The target was a putative transcriptional regulator from Campylobacter.

Target sequence: MAAEEVLDRIYEIVGVKNRNQLSQKIGKTPSTIAGWIERDKVPMDILYKIADEYNTSMDFLLDGIRKNEYKSNEVVNGYWIKKLNQKVGAGTSVDITEVDVIDEDDKFFVPATFFKTIMKNEKLRMAQVDGYSMVPMLNPDNWVIFEKTKEFKGDGLYVIMYNDNLMVKILQKTPRGNLYIKSTNKDYESFELDENTCGSCQIIGKVIKCII

Starting minibinder sequence: MREYDVYATSKQELIRKLEELVEELEAMGDVPPQIFMVKIRLEEGGKRRRPTFLAFSRLEAIRAVRFYINQLRQ

Here is the predicted structure of the unmutated complex.
Amino acid sequence: MAAEEVLDRIYEIVGVKNRNQLSQKIGKTPSTIAGWIERDKVPMDILYKIADEYNTSMDFLLDGIRKNEYKSNEVVNGYWIKKLNQKVGAGTSVDITEVDVIDEDDKFFVPATFFKTIMKNEKLRMAQVDGYSMVPMLNPDNWVIFEKTKEFKGDGLYVIMYNDNLMVKILQKTPRGNLYIKSTNKDYESFELDENTCGSCQIIGKVIKCII
Amino acid sequence: MREYDVYATSKQELIRKLEELVEELEAMGDVPPQIFMVKIRLEEGGKRRRPTFLAFSRLEAIRAVRFYINQLRQ
């Protein structure tokens, strides 16, 4: 997270010019805000409160994505998104060649307003959650919409194959360049993969929406 | 979340039931934003179709159902 860039966007949305003015608007001391810069992280609860109070999005605050920056007229009414036949988190062994097997009769229509940008429909998939490792963030029977990729595309929530198990996990790069695989449920182990163990993890896609 | 299951054995039956669902959603009034899931099962001529429509509000759900009705009429 580039905290200074996030703060600049917060200043813009809130209508203030500096840290002292922001401090007065949100009830945090300037030293507290300076600590966010030093740790390179703005607290998520602050971001959600600002997004809600000032009618903006987390995508804008975190990544600078603006609704009016896209000028193409390729807007569609929505996307027919194919779901995986496999659930994520079930603990059942899954053959990687069967992960993208699609029931053409079982599709989800998702309005374009769910997304801030034009999406490549052919890369979108849905999967149902069937496991507890991401509780309370994701509960069984929740859904994820993800964009297919084999590559790490930054810290975030991913669908992965690990030891023949299809899972949803938070992936993060460590300072040493290793891959940290994180469960939000405290009863489940988070773990780190290095260059010797990274072959046991295959990225299937990056989650772009959770349906709870 | 609000879930709706709509089963029909012909396009005409499905359109009628979806129009009734639109009327139900319109009569509901204002509700908090939440997920609406409209699950459709059409079994016509031995073929099965099971589209599901997602929306994040009552008004968006109405638009989704009307969108599909228009597709069925083509």

All structures and outcomes below were predicted by computer, and none was confirmed by experiment.

## Trial 1: position 52

Substituting T to F at position 52 was predicted to render the binder far less potent at binding than the parent sequence, the best design so far. Binder T52 had formed backbone hydrogen bonds with target K107 and F109 and rested against F108. The variant could not be placed reliably, suggesting that the paired strands left no room for a ring.

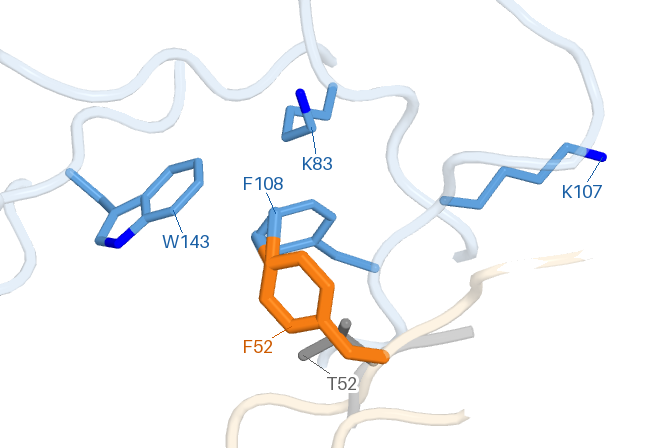
T to F at position 52 near target K107, F108 and W143, with the old side chain gray, the new one orange and target residues blue. Only one of the repeated predictions is pictured each time, with dashes for its possible hydrogen bonds; the description keeps to bonds found in a majority of the models.

## Trial 2: position 53

With F to I at position 53, the binder was expected to bind much as before. Isoleucine kept target F109 but lost W80, which binder Y68 picked up in a shifted pose. That may have compensated, although contacts with target I211 and F114 also lapsed. The parent sequence was retained.

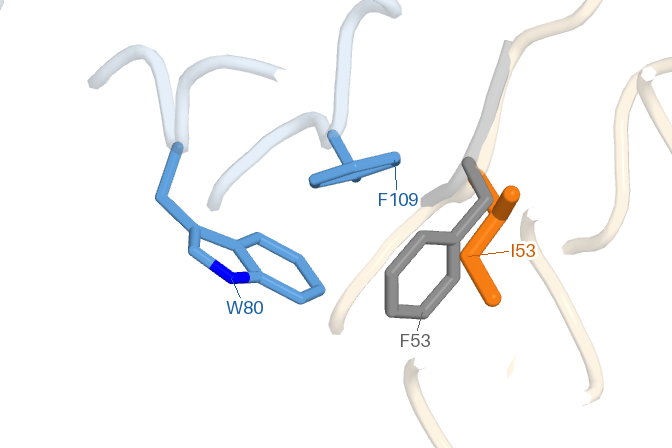
F to I at position 53 with target W80 and F109, the old binder overlaid on the new pose.

## Trial 3: position 55

Carrying A to Y at position 55, the design was modelled as a far weaker binder than the parent sequence. Binder A55 had only grazed target F114, and tyrosine left no dependable binding arrangement. This strand position probably lacked space for a large side chain.

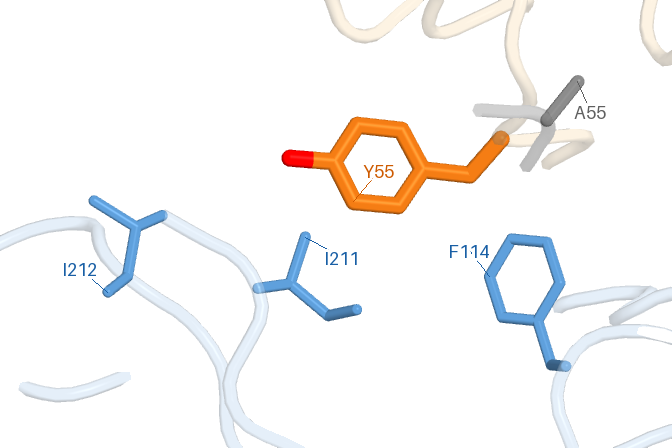
A to Y at position 55, overlaid on the earlier pose, with target F114, I211 and I212.

## Trial 4: positions 30 and 56

In this binder, D to Y at position 30 with F to S at position 56 greatly boosted predicted binding, and the variant became the parent sequence. Neither residue at position 30 made steady target contact, while serine kept the contact with target F114. As the pose shifted, binder I35 gained target F114, and binder L54 gained target V110 and I211. Better nonpolar packing may explain the gain, but neither substitution was tested alone.

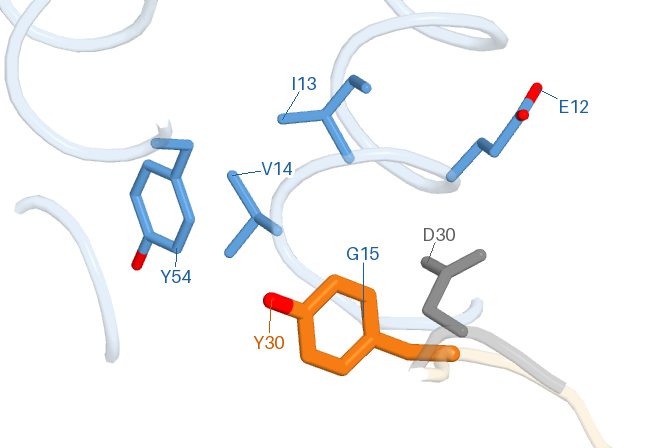
D to Y at position 30 with target E12 to G15 and Y54, the old binder overlaid on the new pose.

## Trial 5: positions 37 and 53

Judged against the parent sequence, M to L at position 37 with F to W at position 53 conferred greatly diminished predicted binding. Binder M37 had brushed target F108, W143 and I211, whereas leucine settled against F108. Tryptophan kept target W80 and F109, though the pose moved. These contacts did not explain the loss or single out either substitution.

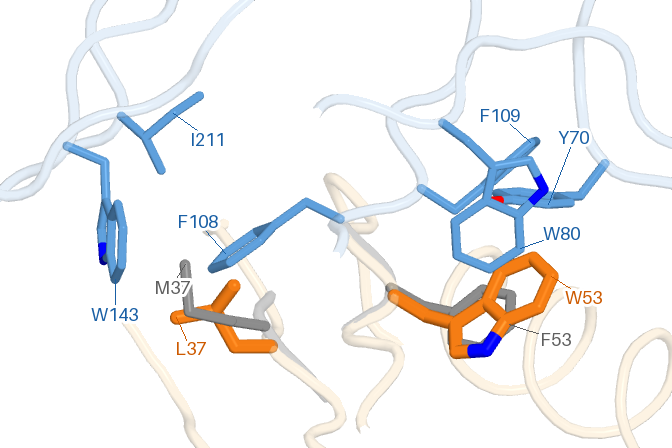
M to L at position 37 and F to W at position 53, with target W80, F108, F109, W143 and I211.

## Trial 6: position 59

Substituting L to K at position 59 left predicted binding about as potent as that of the parent sequence, which was retained. Leucine had skimmed target E12, while lysine, in a shifted pose, lay against target N55 and hydrogen bonded to it. Binder L54 lost target V110. Exposed hydrogen bonds compete with water, perhaps explaining the lack of benefit.

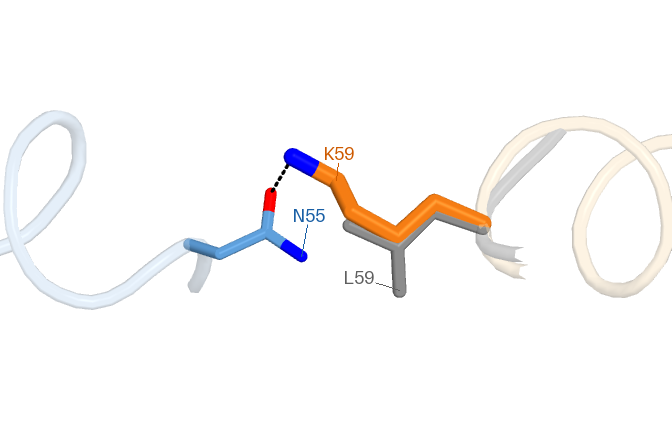
L to K at position 59 with target N55, the old binder overlaid on the new pose.

## Trial 7: position 35

With I to V at position 35, the binder was predicted to bind about as avidly as before, and the substitution was not kept. The shorter valine held target I211 but no longer reached F114, suggesting that this second contact was dispensable.

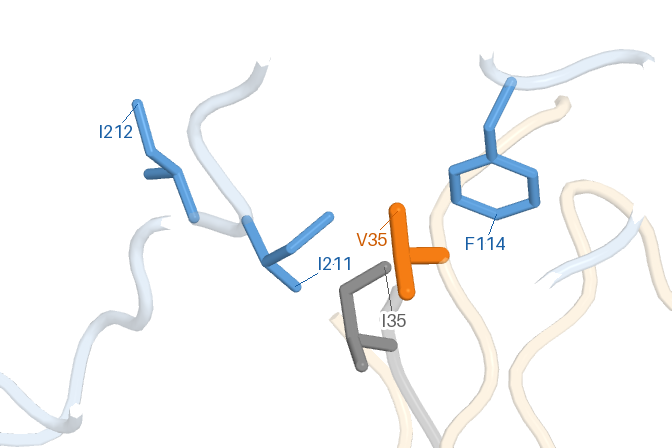
I to V at position 35 with target F114, I211 and I212.

## Trial 8: position 56

Carrying S to A at position 56, the design was computed to bind much like the parent sequence, which stayed in place. Both residues met target F114, despite a shift in pose, so the serine hydroxyl appeared to contribute little.

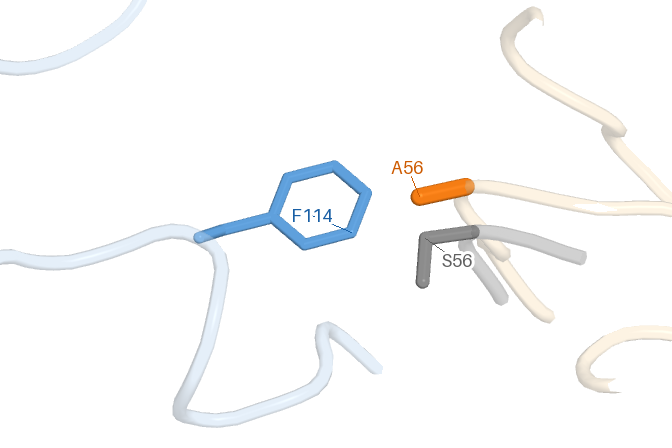
S to A at position 56 with target F114.

## Trial 9: position 59

In this binder, L to P at position 59 boosted predicted binding and was carried forward. Where leucine had only skimmed target E12, proline nestled against target D59 and I65. Binder Y30 now engaged target M58 and D59 and hydrogen bonded to D63. Proline is often tolerated near the start of a helix, as here, and its compact ring may have let this face approach the target.

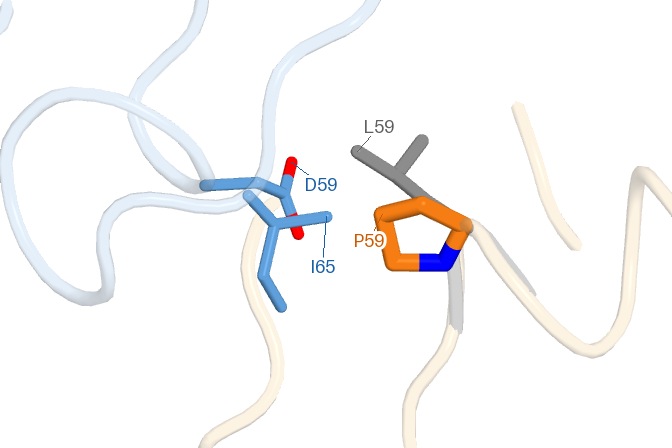
L to P at position 59 with target D59 and I65, the old binder overlaid on the new pose.

## Trial 10: position 50

Judged against the new parent sequence, R to K at position 50 conferred no real change in predicted binding and was not kept. Lysine preserved this loop's backbone hydrogen bond to target D105 and salt bridge to D106. The bridge to target D103 disappeared, as did contacts elsewhere with V110 and Y70, apparently at little cost.

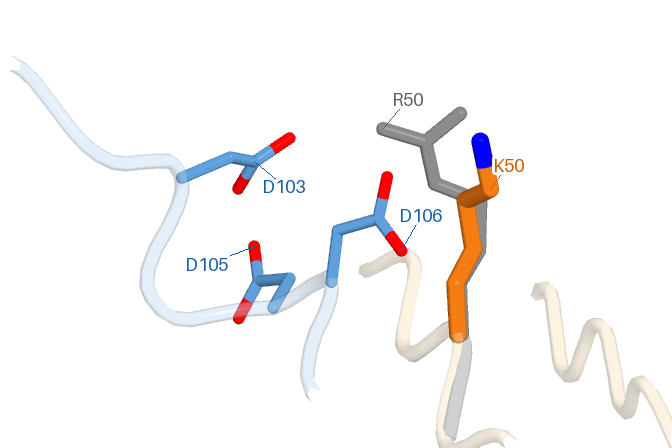
R to K at position 50 with target D103, D105 and D106.

## Trial 11: position 53

Substituting F to Y at position 53 was predicted to leave the binder about equally potent, so the parent sequence stood. The ring still lay against target W80 and F109. Binder M37 gained target W143, while binder L54 lost target F108 and binder E60 lost target P111 and T113. These changes were either minor or offsetting.

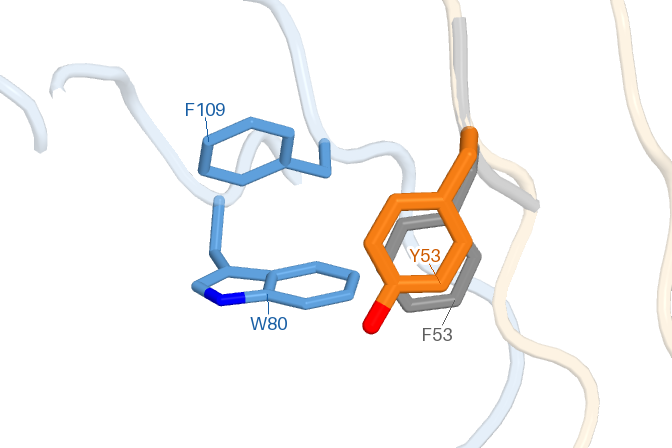
F to Y at position 53 with target W80 and F109.

## Trial 12: positions 51 and 67

With P to R at position 51 and F to S at position 67, the binder was expected to bind less avidly. Arginine kept target W80 and hydrogen bonded to the D105 backbone, but brought its positive charge near target K107. Serine gave up most of the phenylalanine's contact with target V75 and V76. Repulsion, lost packing or both may have outweighed new contacts, including those with target Y70.

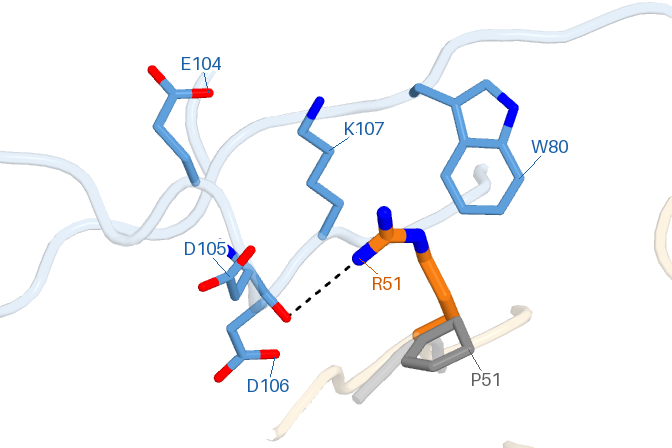
P to R at position 51 with target W80, D105 and K107.

## Trial 13: positions 50 and 54

Carrying R to K at position 50 and L to P at position 54, the design was predicted to be a far weaker binder, with no reliable placement. Since the lysine had been tolerated alone, proline was the likely cause. Binder L54 had contacted target F108, V110, F114, M126 and I211 and paired with the F109 backbone. Proline lacks both leucine's reach and the amide hydrogen used in strand pairing.

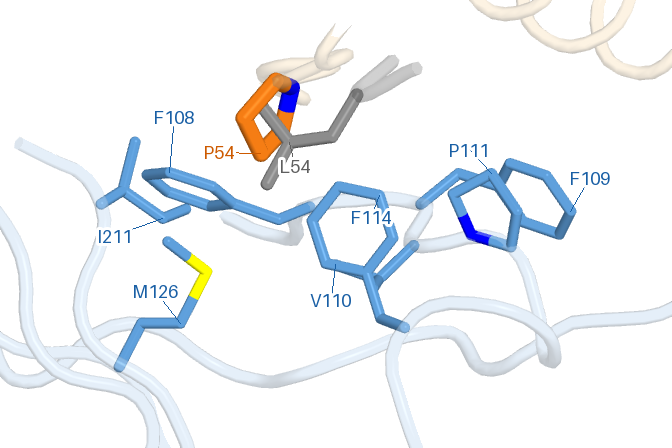
L to P at position 54 with target F108, F109, V110, F114, M126 and I211.

## Trial 14: positions 50 and 54

In this binder, R to N at position 50 with L to D at position 54 sharply reduced predicted binding and left the complex poorly defined. Burying a charge in the nonpolar site that had held binder L54 was probably costly, although asparagine, which cannot form arginine's salt bridges, was not tested alone.

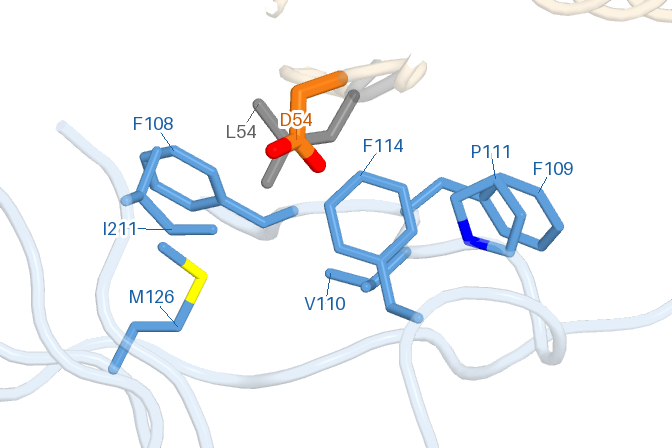
L to D at position 54, overlaid on the earlier pose, with target F108, V110, F114, M126 and I211.

## Trial 15: positions 56 and 60

Judged against the parent sequence, S to M at position 56 with E to V at position 60 conferred much poorer predicted binding. Methionine kept target F114, and valine kept target P111 but lost the T113 hydrogen bond. The pose moved, and binder Y30 lost its packing against target M58, D59 and L62. Losing that bond had been tolerated in trial 11, so bulk at position 56 was a plausible but unproven cause.

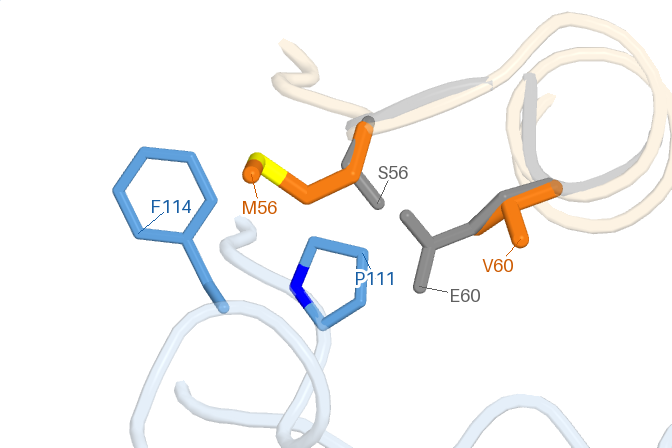
S to M at position 56 and E to V at position 60 with target P111 and F114, the old binder overlaid on the new pose.

## Trial 16: position 50

Substituting R to T at position 50 left modelled potency about the same, and the parent sequence was retained. Threonine kept the backbone bond to target D105 and replaced both salt bridges with a hydrogen bond to D106. Positive charge seemed unnecessary here, though new contacts from binder R49 and R63 may have compensated.

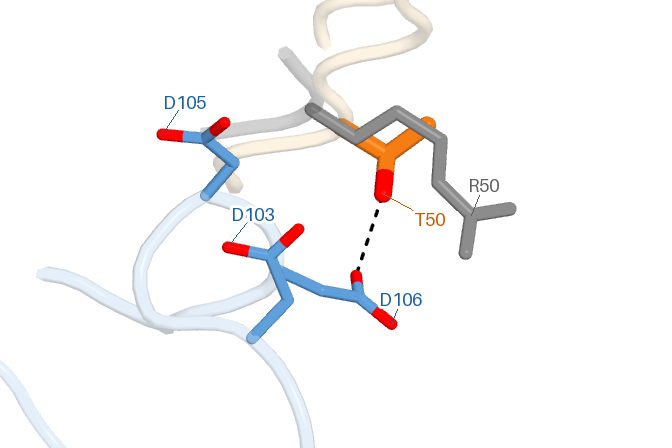
R to T at position 50 with target D103, D105 and D106.

## Trial 17: position 52

With T to M at position 52, the binder was predicted to bind far less avidly. No trustworthy arrangement replaced the pairing with target K107 and F109. Like phenylalanine, methionine is larger than threonine and lacks its hydroxyl and strand-favoring branch, and any of these differences could have mattered.

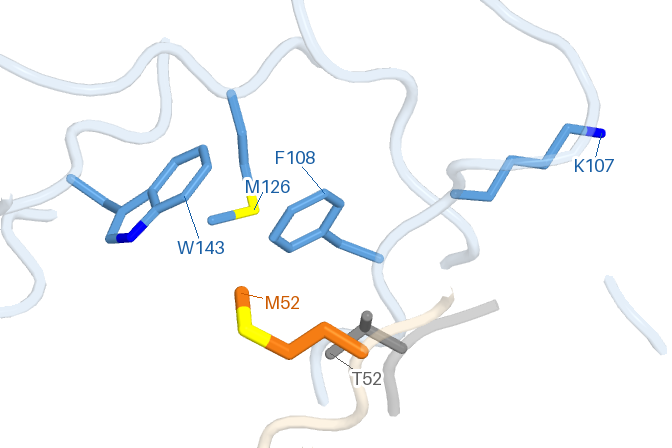
T to M at position 52 with target K107, F108, M126 and W143.

## Trial 18: position 64

Carrying A to V at position 64, the design was predicted to be a stronger binder and became the parent sequence. Alanine had made no steady target contact, whereas valine reached from the helix to touch target V76, F109 and P111 lightly. Binder F67 also gained target F109, suggesting a better-filled nonpolar patch.

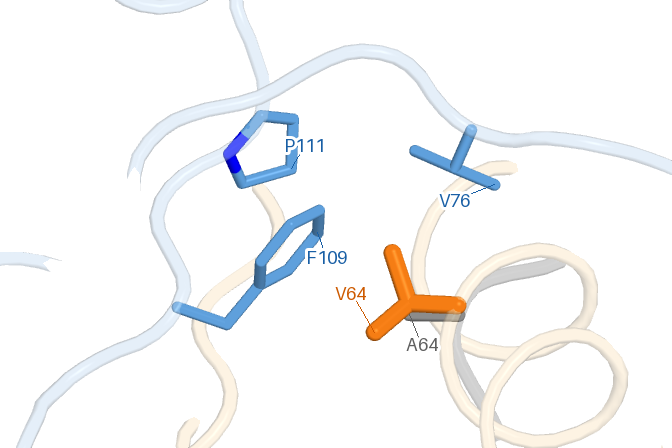
A to V at position 64 with target V76, F109 and P111.

## What the target favored

The best design came from trial 18 and was predicted to bind far better than the start. It combined D to Y at position 30, F to S at position 56, L to P at position 59 and A to V at position 64.

Final sequence: MREYDVYATSKQELIRKLEELVEELEAMGYVPPQIFMVKIRLEEGGKRRRPTFLASSRPEAIRVVRFYINQLRQ

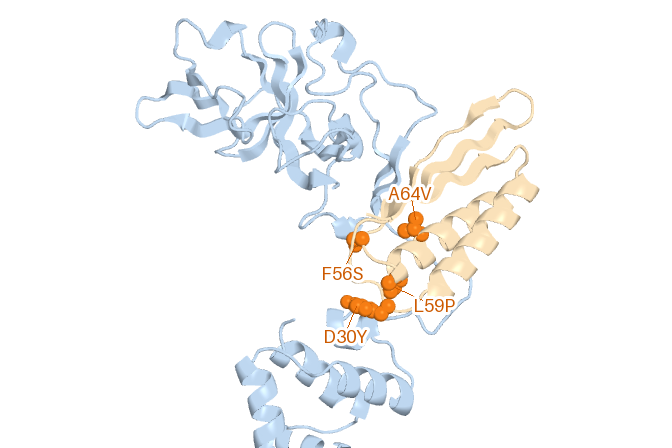
The final complex, with the target pale blue, the binder pale orange and side chains that differ from the start as orange spheres.

The predictions favored a binder strand paired with target K107 to F109, with threonine at position 52, leucine in the nonpolar site at 54 and small residues at 55 and 56. Around it they favored binder Y30 and P59 against the target stretch from M58 to I65, and nonpolar binder V64 and F67 near target V76 and F109. Binder position 53 accepted F, I or Y, position 35 accepted I or V, and position 50 accepted R, K or T.

The predictions argued against bulk at binder positions 52 and 55 and, from paired substitutions, against proline or aspartate at 54. Less certainly, they disfavored a large residue at 56, a positive charge at 51, loss of the ring at 67, and leucine at 37 combined with tryptophan at 53.